# Reshaping a nanobody against a Nocardioides cyclase

Our target is a cyclase from Nocardioides.

Target sequence: MTTLAVRHTVQDFNTWKAGFDGHDQARRSHGSTGYRVLQDGNSVLALIEFPDAAAAQAFQTDPKLGEVMANAGVIGAPDISTWSEASREMY

Starting nanobody, numbered sequentially along the chain: DVQLQASGGGSVQAGGSLRLSCVASQNIEDFWVMGWYRQVPGSQRERVALIVFGKTVYAGSVEGRFTISRDNAKNSIYLQMNNLKPEDSAVYYCRAISRGDYWGQGTQVTVSS

The predicted pose of the binder on its target:
């Protein structure tokens, strides 16, 4: 299980979320099993789950991601990193 | 309002080499995607070599023969093309994506048998 963390600032959250939702098929075609979107004002952290690091890298290096970000109103330099899940707990 | 100027195309015999250059009107560190596409008449533009969020990706047909690089001080990216084949003949375009999606003017590459 690999999580791709995508952090960036957006001009408008609702506009960005519509673009993010419109990118759903691309995430699923790369084998994504789900996501969590976290927000602090116009700062957004998307946590996207993939079966392995290779799938996450294939998604990250598809230029379509850049096109979607441009159309969704992402501003500034996105911070993208890859994480292995070490632990998960529900209470 | 970003401008991209591509250059370095030309005619070369098969097995030869060319180096393409693309100069941006602003700091290339700001781009999320930057790289090279090519097009033959009647076809869609196809990916050749890209730097996508700092990672390099090549089309399978050029891997091992082409190398993309960048020089941030000159606001430039390059495509070193080695062992050229007739099927590499195309108009080569540079592209950059950030808040906008920008294309340069093409530069013709012609590879003779």
């Amino acid at each position: 299980m690999t999580t791709l963390a995508v952090r960036h600032t957006v001009q408008d959250f609702n506009t960005w979320k519509a673009g993010f939702d419109g990118h759903d098929q691309a995430r699923r075609s790369h084998g994504s099993t789900g996501y969590r979107v976290l927000q602090d004002g116009n700062s957004v952290l998307a946590l996207i789950e993939f079966p392995d690091a290779a799938a996450a890298q294939a998604f990250q290096t598809d230029p379509k991601l850049g096109e979607v970000m441009a159309n969704a109103g992402v501003i500034g330099a996105p911070d993208i990193s890859t994480w292995s899940e070490a632990s998960r707990e529900m209470y | 309002d970003v401008q991209l100027q591509a250059s370095g195309g030309g005619s070369v015999q098969a097995g030869g080499s060319l180096r393409l250059s693309c100069v941006a009107s602003q700091n290339i560190e700001d781009f999320w995607v930057m790289g090279w596409y090519r097009q033959v008449p009647g076809s869609q533009r196809e990916r050749v070599a890209l730097i996508v969020f700092g990672k390099t990706v090549y089309a399978g047909s050029v891997e091992g023969r082409f190398t993309i690089s960048r020089d941030n001080a000159k606001n430039s990216i390059y495509l070193q093309m080695n062992n050229l084949k007739p099927e590499d003949s195309a108009v080569y375009y540079c592209r950059a994506i950030s808040r906008g999606d920008y294309w340069g003017q093409g530069t013709q590459v012609t590879v003779s048998s």

Every structure and binding effect here is inferred by computation rather than measured.

## Candidate 1: K55G

We begin in the binder's CDR2 loop, where K55 rests against target Q60 and T61. The predicted binding outlook for K55G is strongly negative. The nanobody can no longer be placed reliably, perhaps because glycine leaves no side chain to cover this stretch of helix.

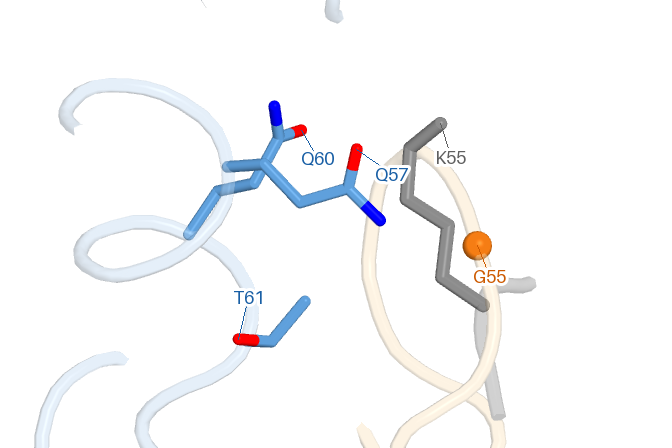
K55G beside target Q57, Q60 and T61, with the old side chain gray, the new residue orange and target residues blue. Only one of the repeated predictions is pictured each time, with dashes for its possible hydrogen bonds; the description keeps to bonds found in a majority of the models.

## Candidate 2: I97Y

Over in CDR3, I97 lies against target G66 and E67. If I97Y were made, binding would probably be badly compromised. No dependable arrangement emerges, and tyrosine may be too bulky this close to the helix.

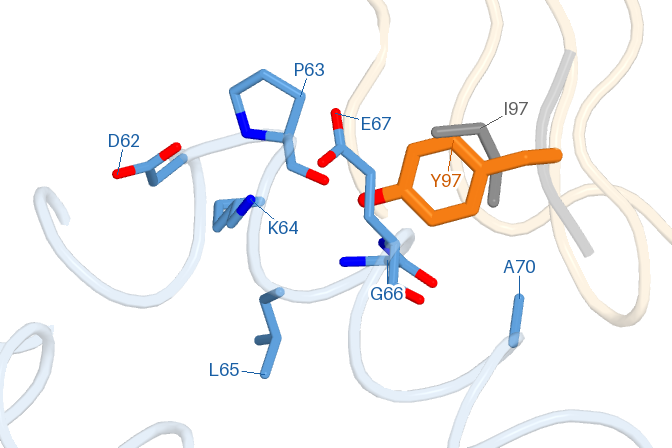
I97Y laid onto the earlier pose, near target P63, G66, E67 and A70.

## Candidate 3: V57R

The binder's V57, in CDR2, touches target T61. The V57R variant shows improved predicted binding and becomes the best design so far. Arginine keeps that contact and adds a hydrogen bond to the target's A58 backbone. Its long reach and polar tip plausibly outweigh binder W32 losing contact with target G66.

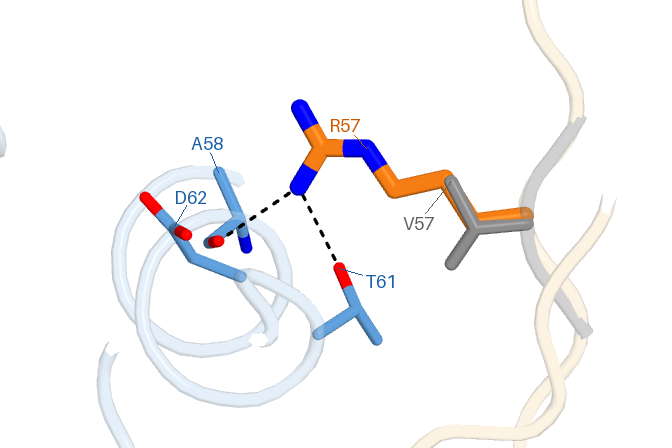
V57R beside target A58, T61 and D62.

## Candidate 4: L50Y/R57L/I97D/R99Y

In CDR2, L50 touches target P63, and R57 engages target A58 and T61. In CDR3, I97 meets target G66 and E67, and R99 meets target I75. With these mutations, predicted binding suffers greatly, and no clear pose forms. Leucine cannot make arginine's hydrogen bond, and aspartate may repel target E67, but we cannot separate the effects.

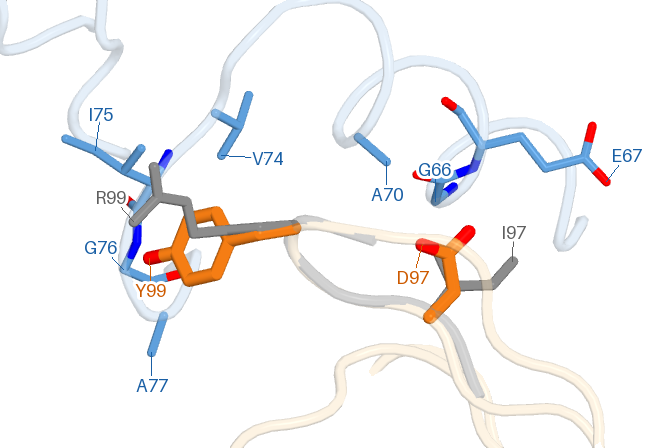
I97D/R99Y laid onto the earlier pose, near target G66, E67 and I75.

## Candidate 5: W32F/V33I/F53N/K55I

In CDR1, W32 sits against target M69, A70, V74 and P78 and hydrogen-bonds to the G76 backbone, while V33 touches target P63. Binder F53 covers target L65, G66, M69, P78 and I80, and K55 meets target Q57, Q60 and T61.

The computed outlook is strongly negative, with the placement uncertain. Shrinking both aromatic residues probably uncovers the hydrophobic patch, though no mutation is isolated.

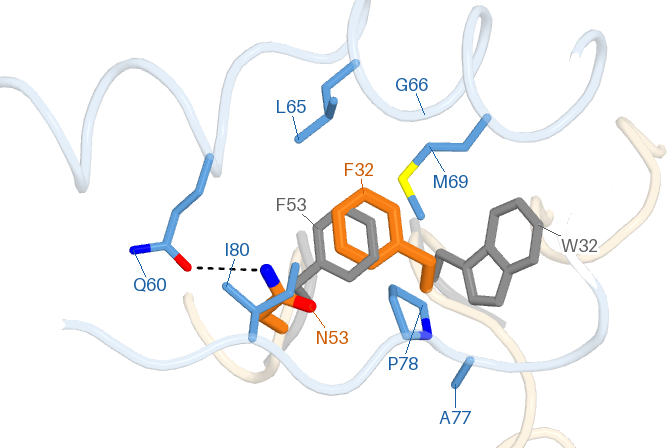
W32F/F53N beside target L65, M69, P78 and I80.

## Candidate 6: S98R

S98, in CDR3, only grazes target A70. With S98R, we would expect binding to be compromised. Arginine finds no lasting partner, so the contacts do little to explain the decline.

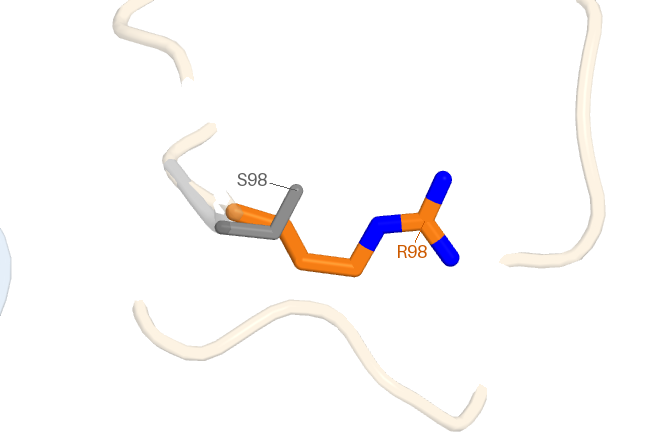
S98R, with no target residue close enough to draw.

## Candidate 7: V33L/K55I/S98F/R99G

Here all the CDR loops change. V33 touches target P63, K55 meets target Q57, Q60 and T61, S98 grazes target A70, and R99 rests on target I75. This variant shows improved modelled binding, so we carry it forward, V57R included, as the best design so far.

L33 keeps target P63, I55 lies against target Q57 and T61, F98 reaches target G76, and G99 skims target A70. Elsewhere, binder D30 gains target A77, and W32 regains target G66.

There are apparent costs: binder D101 comes near the like-charged target E67, and L50 eases off target P63. Binder R57 loses its bond to target A58, bonding instead to Q57 and T61. Better nonpolar packing may explain the net gain, but no single mutation earns the credit.

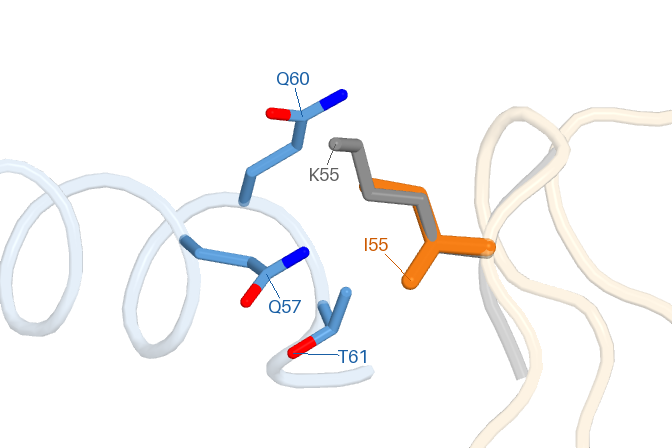
K55I beside target Q57, Q60 and T61.

## Candidate 8: D30N/F53N/I97S/G99N

D30, in CDR1, touches target A77, and F53 covers target L65, M69, P78 and I80. I97 meets target G66, and G99 skims target A70. The predicted outlook is strongly negative.

The pose shifts: N53 retains only target I80, S97 has no stable contact, and N30 and N99 merely brush the surface. Binder L33, V52 and I55 also lose contacts. Trading hydrophobic side chains for small polar ones likely loosens the whole interface.

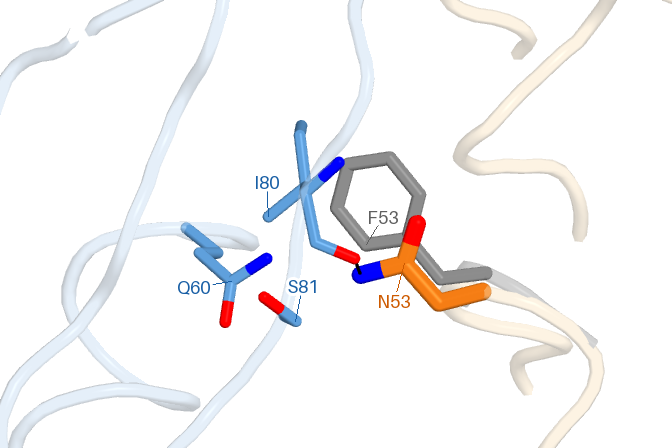
F53N near target Q60, I80 and S81, with the old binder laid onto the new pose.

## Candidate 9: D30N/L50F/F53Q/I97Y

Binder D30, F53 and I97 contact the target's A77, hydrophobic patch and G66, respectively, while L50 brushes target P63. If these mutations were made, binding would probably be severely compromised. No convincing pose appears. I97Y was damaging alone in the starting design, and losing the F53 ring may compound that.

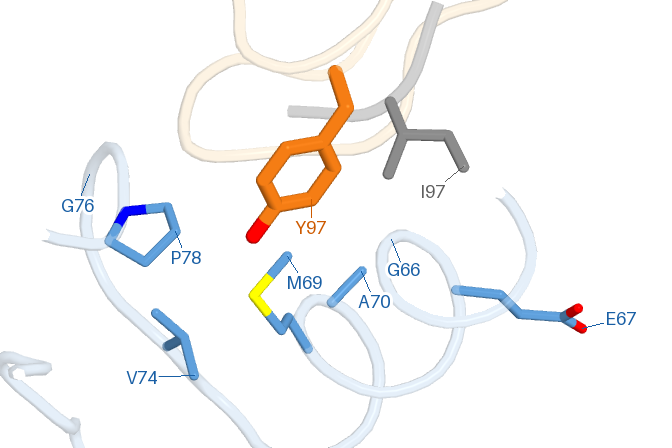
I97Y beside target G66, E67, M69 and A70.

## Candidate 10: D30I/W32L/L50S/I97L

W32 bridges the target's helix and the loop around G76, while D30, L50 and I97 lie by target A77, P63 and G66. This variant shows greatly reduced predicted binding, and its position is unresolved. One plausible contributor is that leucine offers neither tryptophan's broad face nor its ring hydrogen-bond donor.

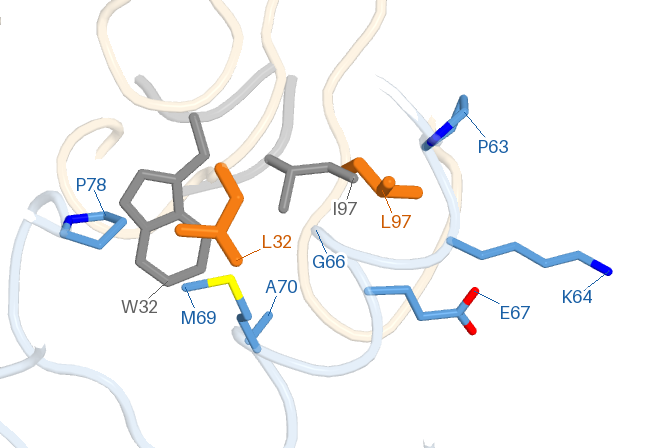
W32L/I97L beside target G66, M69, A70 and P78.

## Candidate 11: D30G

Now take D30 alone, resting on target A77. On the matter of D30G, computed binding suffers. Glycine only just reaches that alanine, which suggests the side chain supplies useful packing or steadies CDR1.

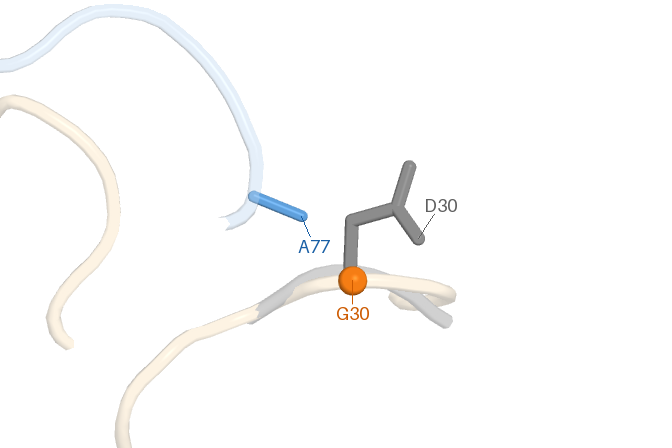
D30G beside target A77.

## Candidate 12: F98Q

F98, in CDR3, lies against target G76. The predicted outlook for F98Q is strongly negative. Glutamine makes no persistent contact, and binder D30 loses target A77. A flat ring probably suits the exposed backbone at a glycine better than a flexible polar chain does.

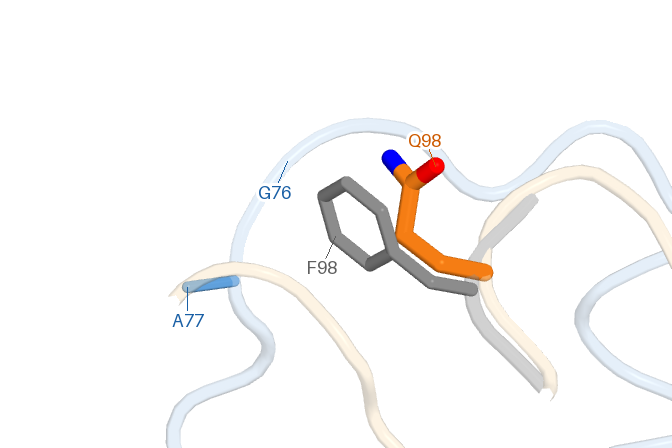
F98Q beside target G76 and A77.

## Candidate 13: D30N/V52K/F53R/R57Q

D30 touches target A77. In CDR2, V52 meets target T61, F53 covers the hydrophobic patch, and R57 bonds to target Q57 and T61. With these mutations, we would expect far weaker binding. The nanobody finds no reliable seat, possibly because burying new positive charges where nonpolar groups sat is costly.

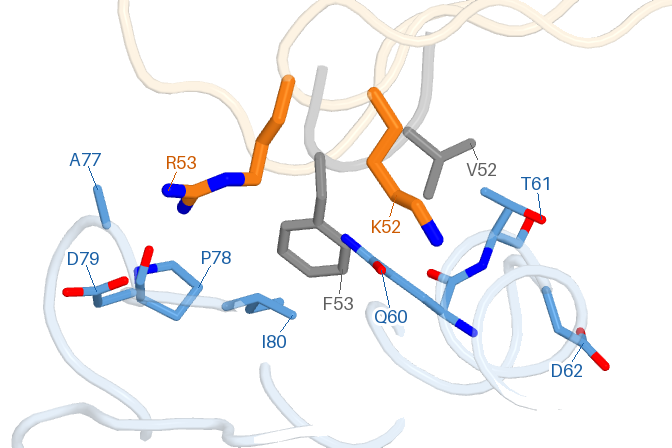
V52K/F53R laid onto the earlier pose, near target T61, P78 and I80.

## Candidate 14: F98W

We return to F98 on target G76, this time with another aromatic residue. The F98W variant shows much reduced predicted binding. Tryptophan still contacts that glycine, but binder D30 loses target A77. The larger ring may disturb its surroundings, though the contacts hardly explain so large a drop.

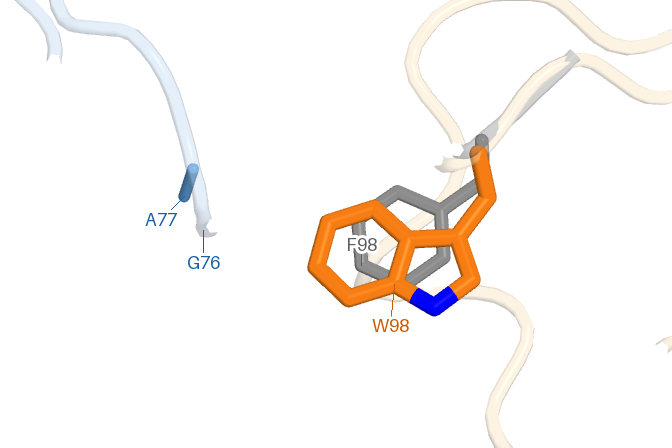
F98W beside target G76 and A77.

## Candidate 15: E29D/D30S/L33I/V52F

E29, in CDR1, has no regular target partner, while D30, L33 and V52 touch target A77, P63 and T61. With this combination, modelled binding suffers heavily, and no trustworthy pose results. Phenylalanine may crowd target T61, although the CDR1 mutations could also matter.

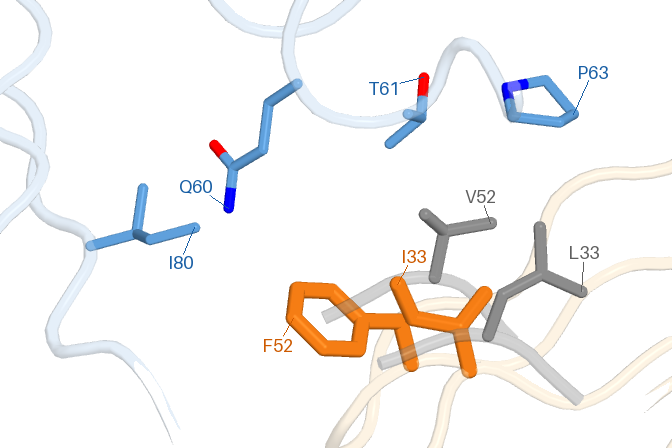
L33I/V52F laid onto the earlier pose, near target Q60, T61 and P63.

## Candidate 16: L33I/V52T/I55L/G99K

L33 meets target P63, V52 and I55 share target T61, I55 also reaches target Q57, and G99 skims target A70. The computed outlook is strongly negative, leaving the placement in doubt. Small changes in shape and polarity may add up, or lysine may restrict a turn that glycine allows.

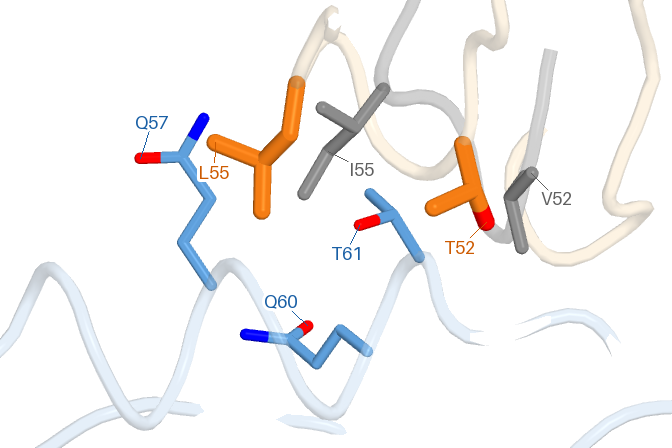
V52T/I55L beside target Q57, Q60 and T61.

## Candidate 17: V52L/I97V/G99L/G100D

V52 and I97 touch target T61 and G66, while CDR3's G99 and G100 graze target A70. If these mutations were made, binding would probably be much weaker. No well-defined complex emerges. Replacing both glycines could reshape CDR3, but the cause remains open.

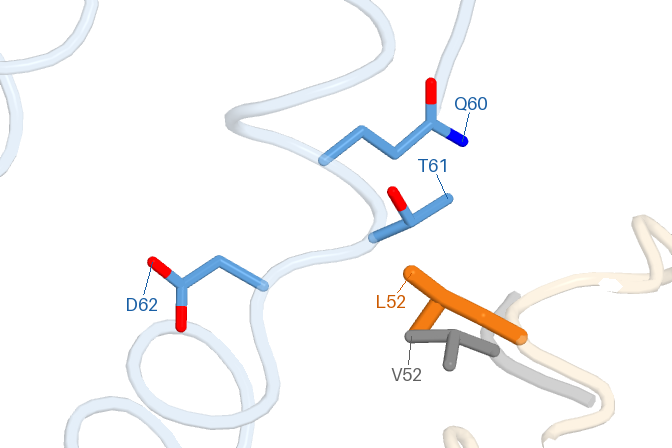
V52L laid onto the earlier pose, near target Q60, T61 and D62.

## Candidate 18: V52T/F53E/R57F/R95K

V52 touches target T61, F53 covers the hydrophobic patch, and R57 bonds to target Q57 and T61. In CDR3, R95 forms a salt bridge with target E67. This variant shows sharply reduced predicted binding, with no settled pose. Charge on the hydrophobic patch and the loss of R57's hydrogen-bonding tip are plausible causes, and lysine may bridge less well than arginine.

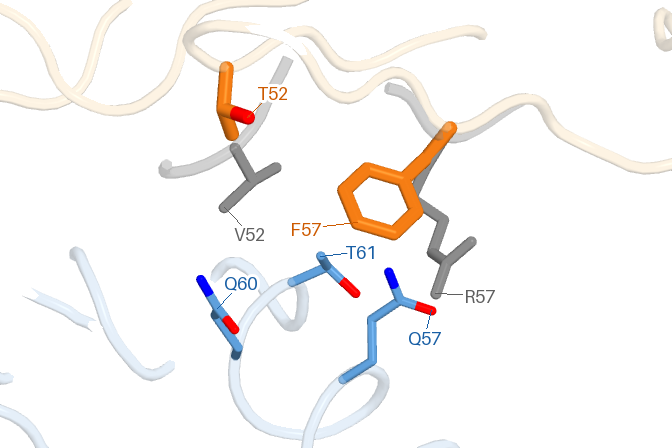
V52T/R57F laid onto the earlier pose, near target Q57, Q60 and T61.

## What this target wants

The best design overall is candidate 7, carrying V33L/K55I/V57R/S98F/R99G. Its predicted binding is far better than the starting nanobody's, with moderate confidence in the modelled interface.

Final sequence: DVQLQASGGGSVQAGGSLRLSCVASQNIEDFWLMGWYRQVPGSQRERVALIVFGITRYAGSVEGRFTISRDNAKNSIYLQMNNLKPEDSAVYYCRAIFGGDYWGQGTQVTVSS

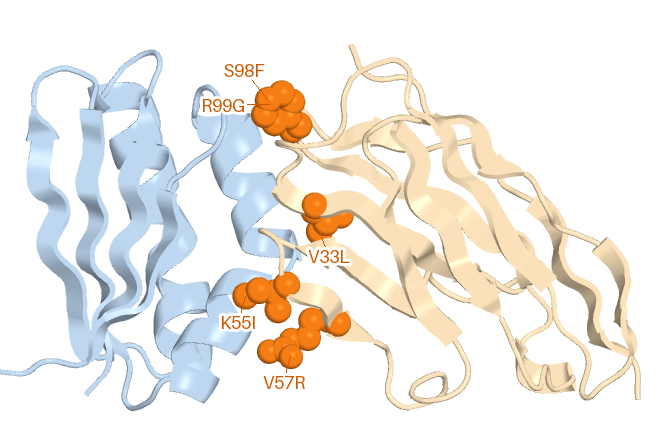
The final complex, with the target pale blue, the binder pale orange and side chains that differ from the start as orange spheres.

The predictions favor aromatic residues, binder W32 and F53, over the target's hydrophobic patch around M69 and P78. Along the target's helices they favor aliphatic side chains: L33 on target P63, V52 and I55 on target T61, and I97 on target G66. Arginines supply the polar links, from R57 to target Q57 and T61, and from R95 to target E67. Against the target's G76 and A77, they favor phenylalanine at binder position 98 and keeping D30.

They argue against glycine at binder positions 30 and 55, tyrosine at 97, and polar or larger residues at 98. Shrinking W32 or making position 53 polar or charged also looks best avoided, although that evidence comes only from combined mutations.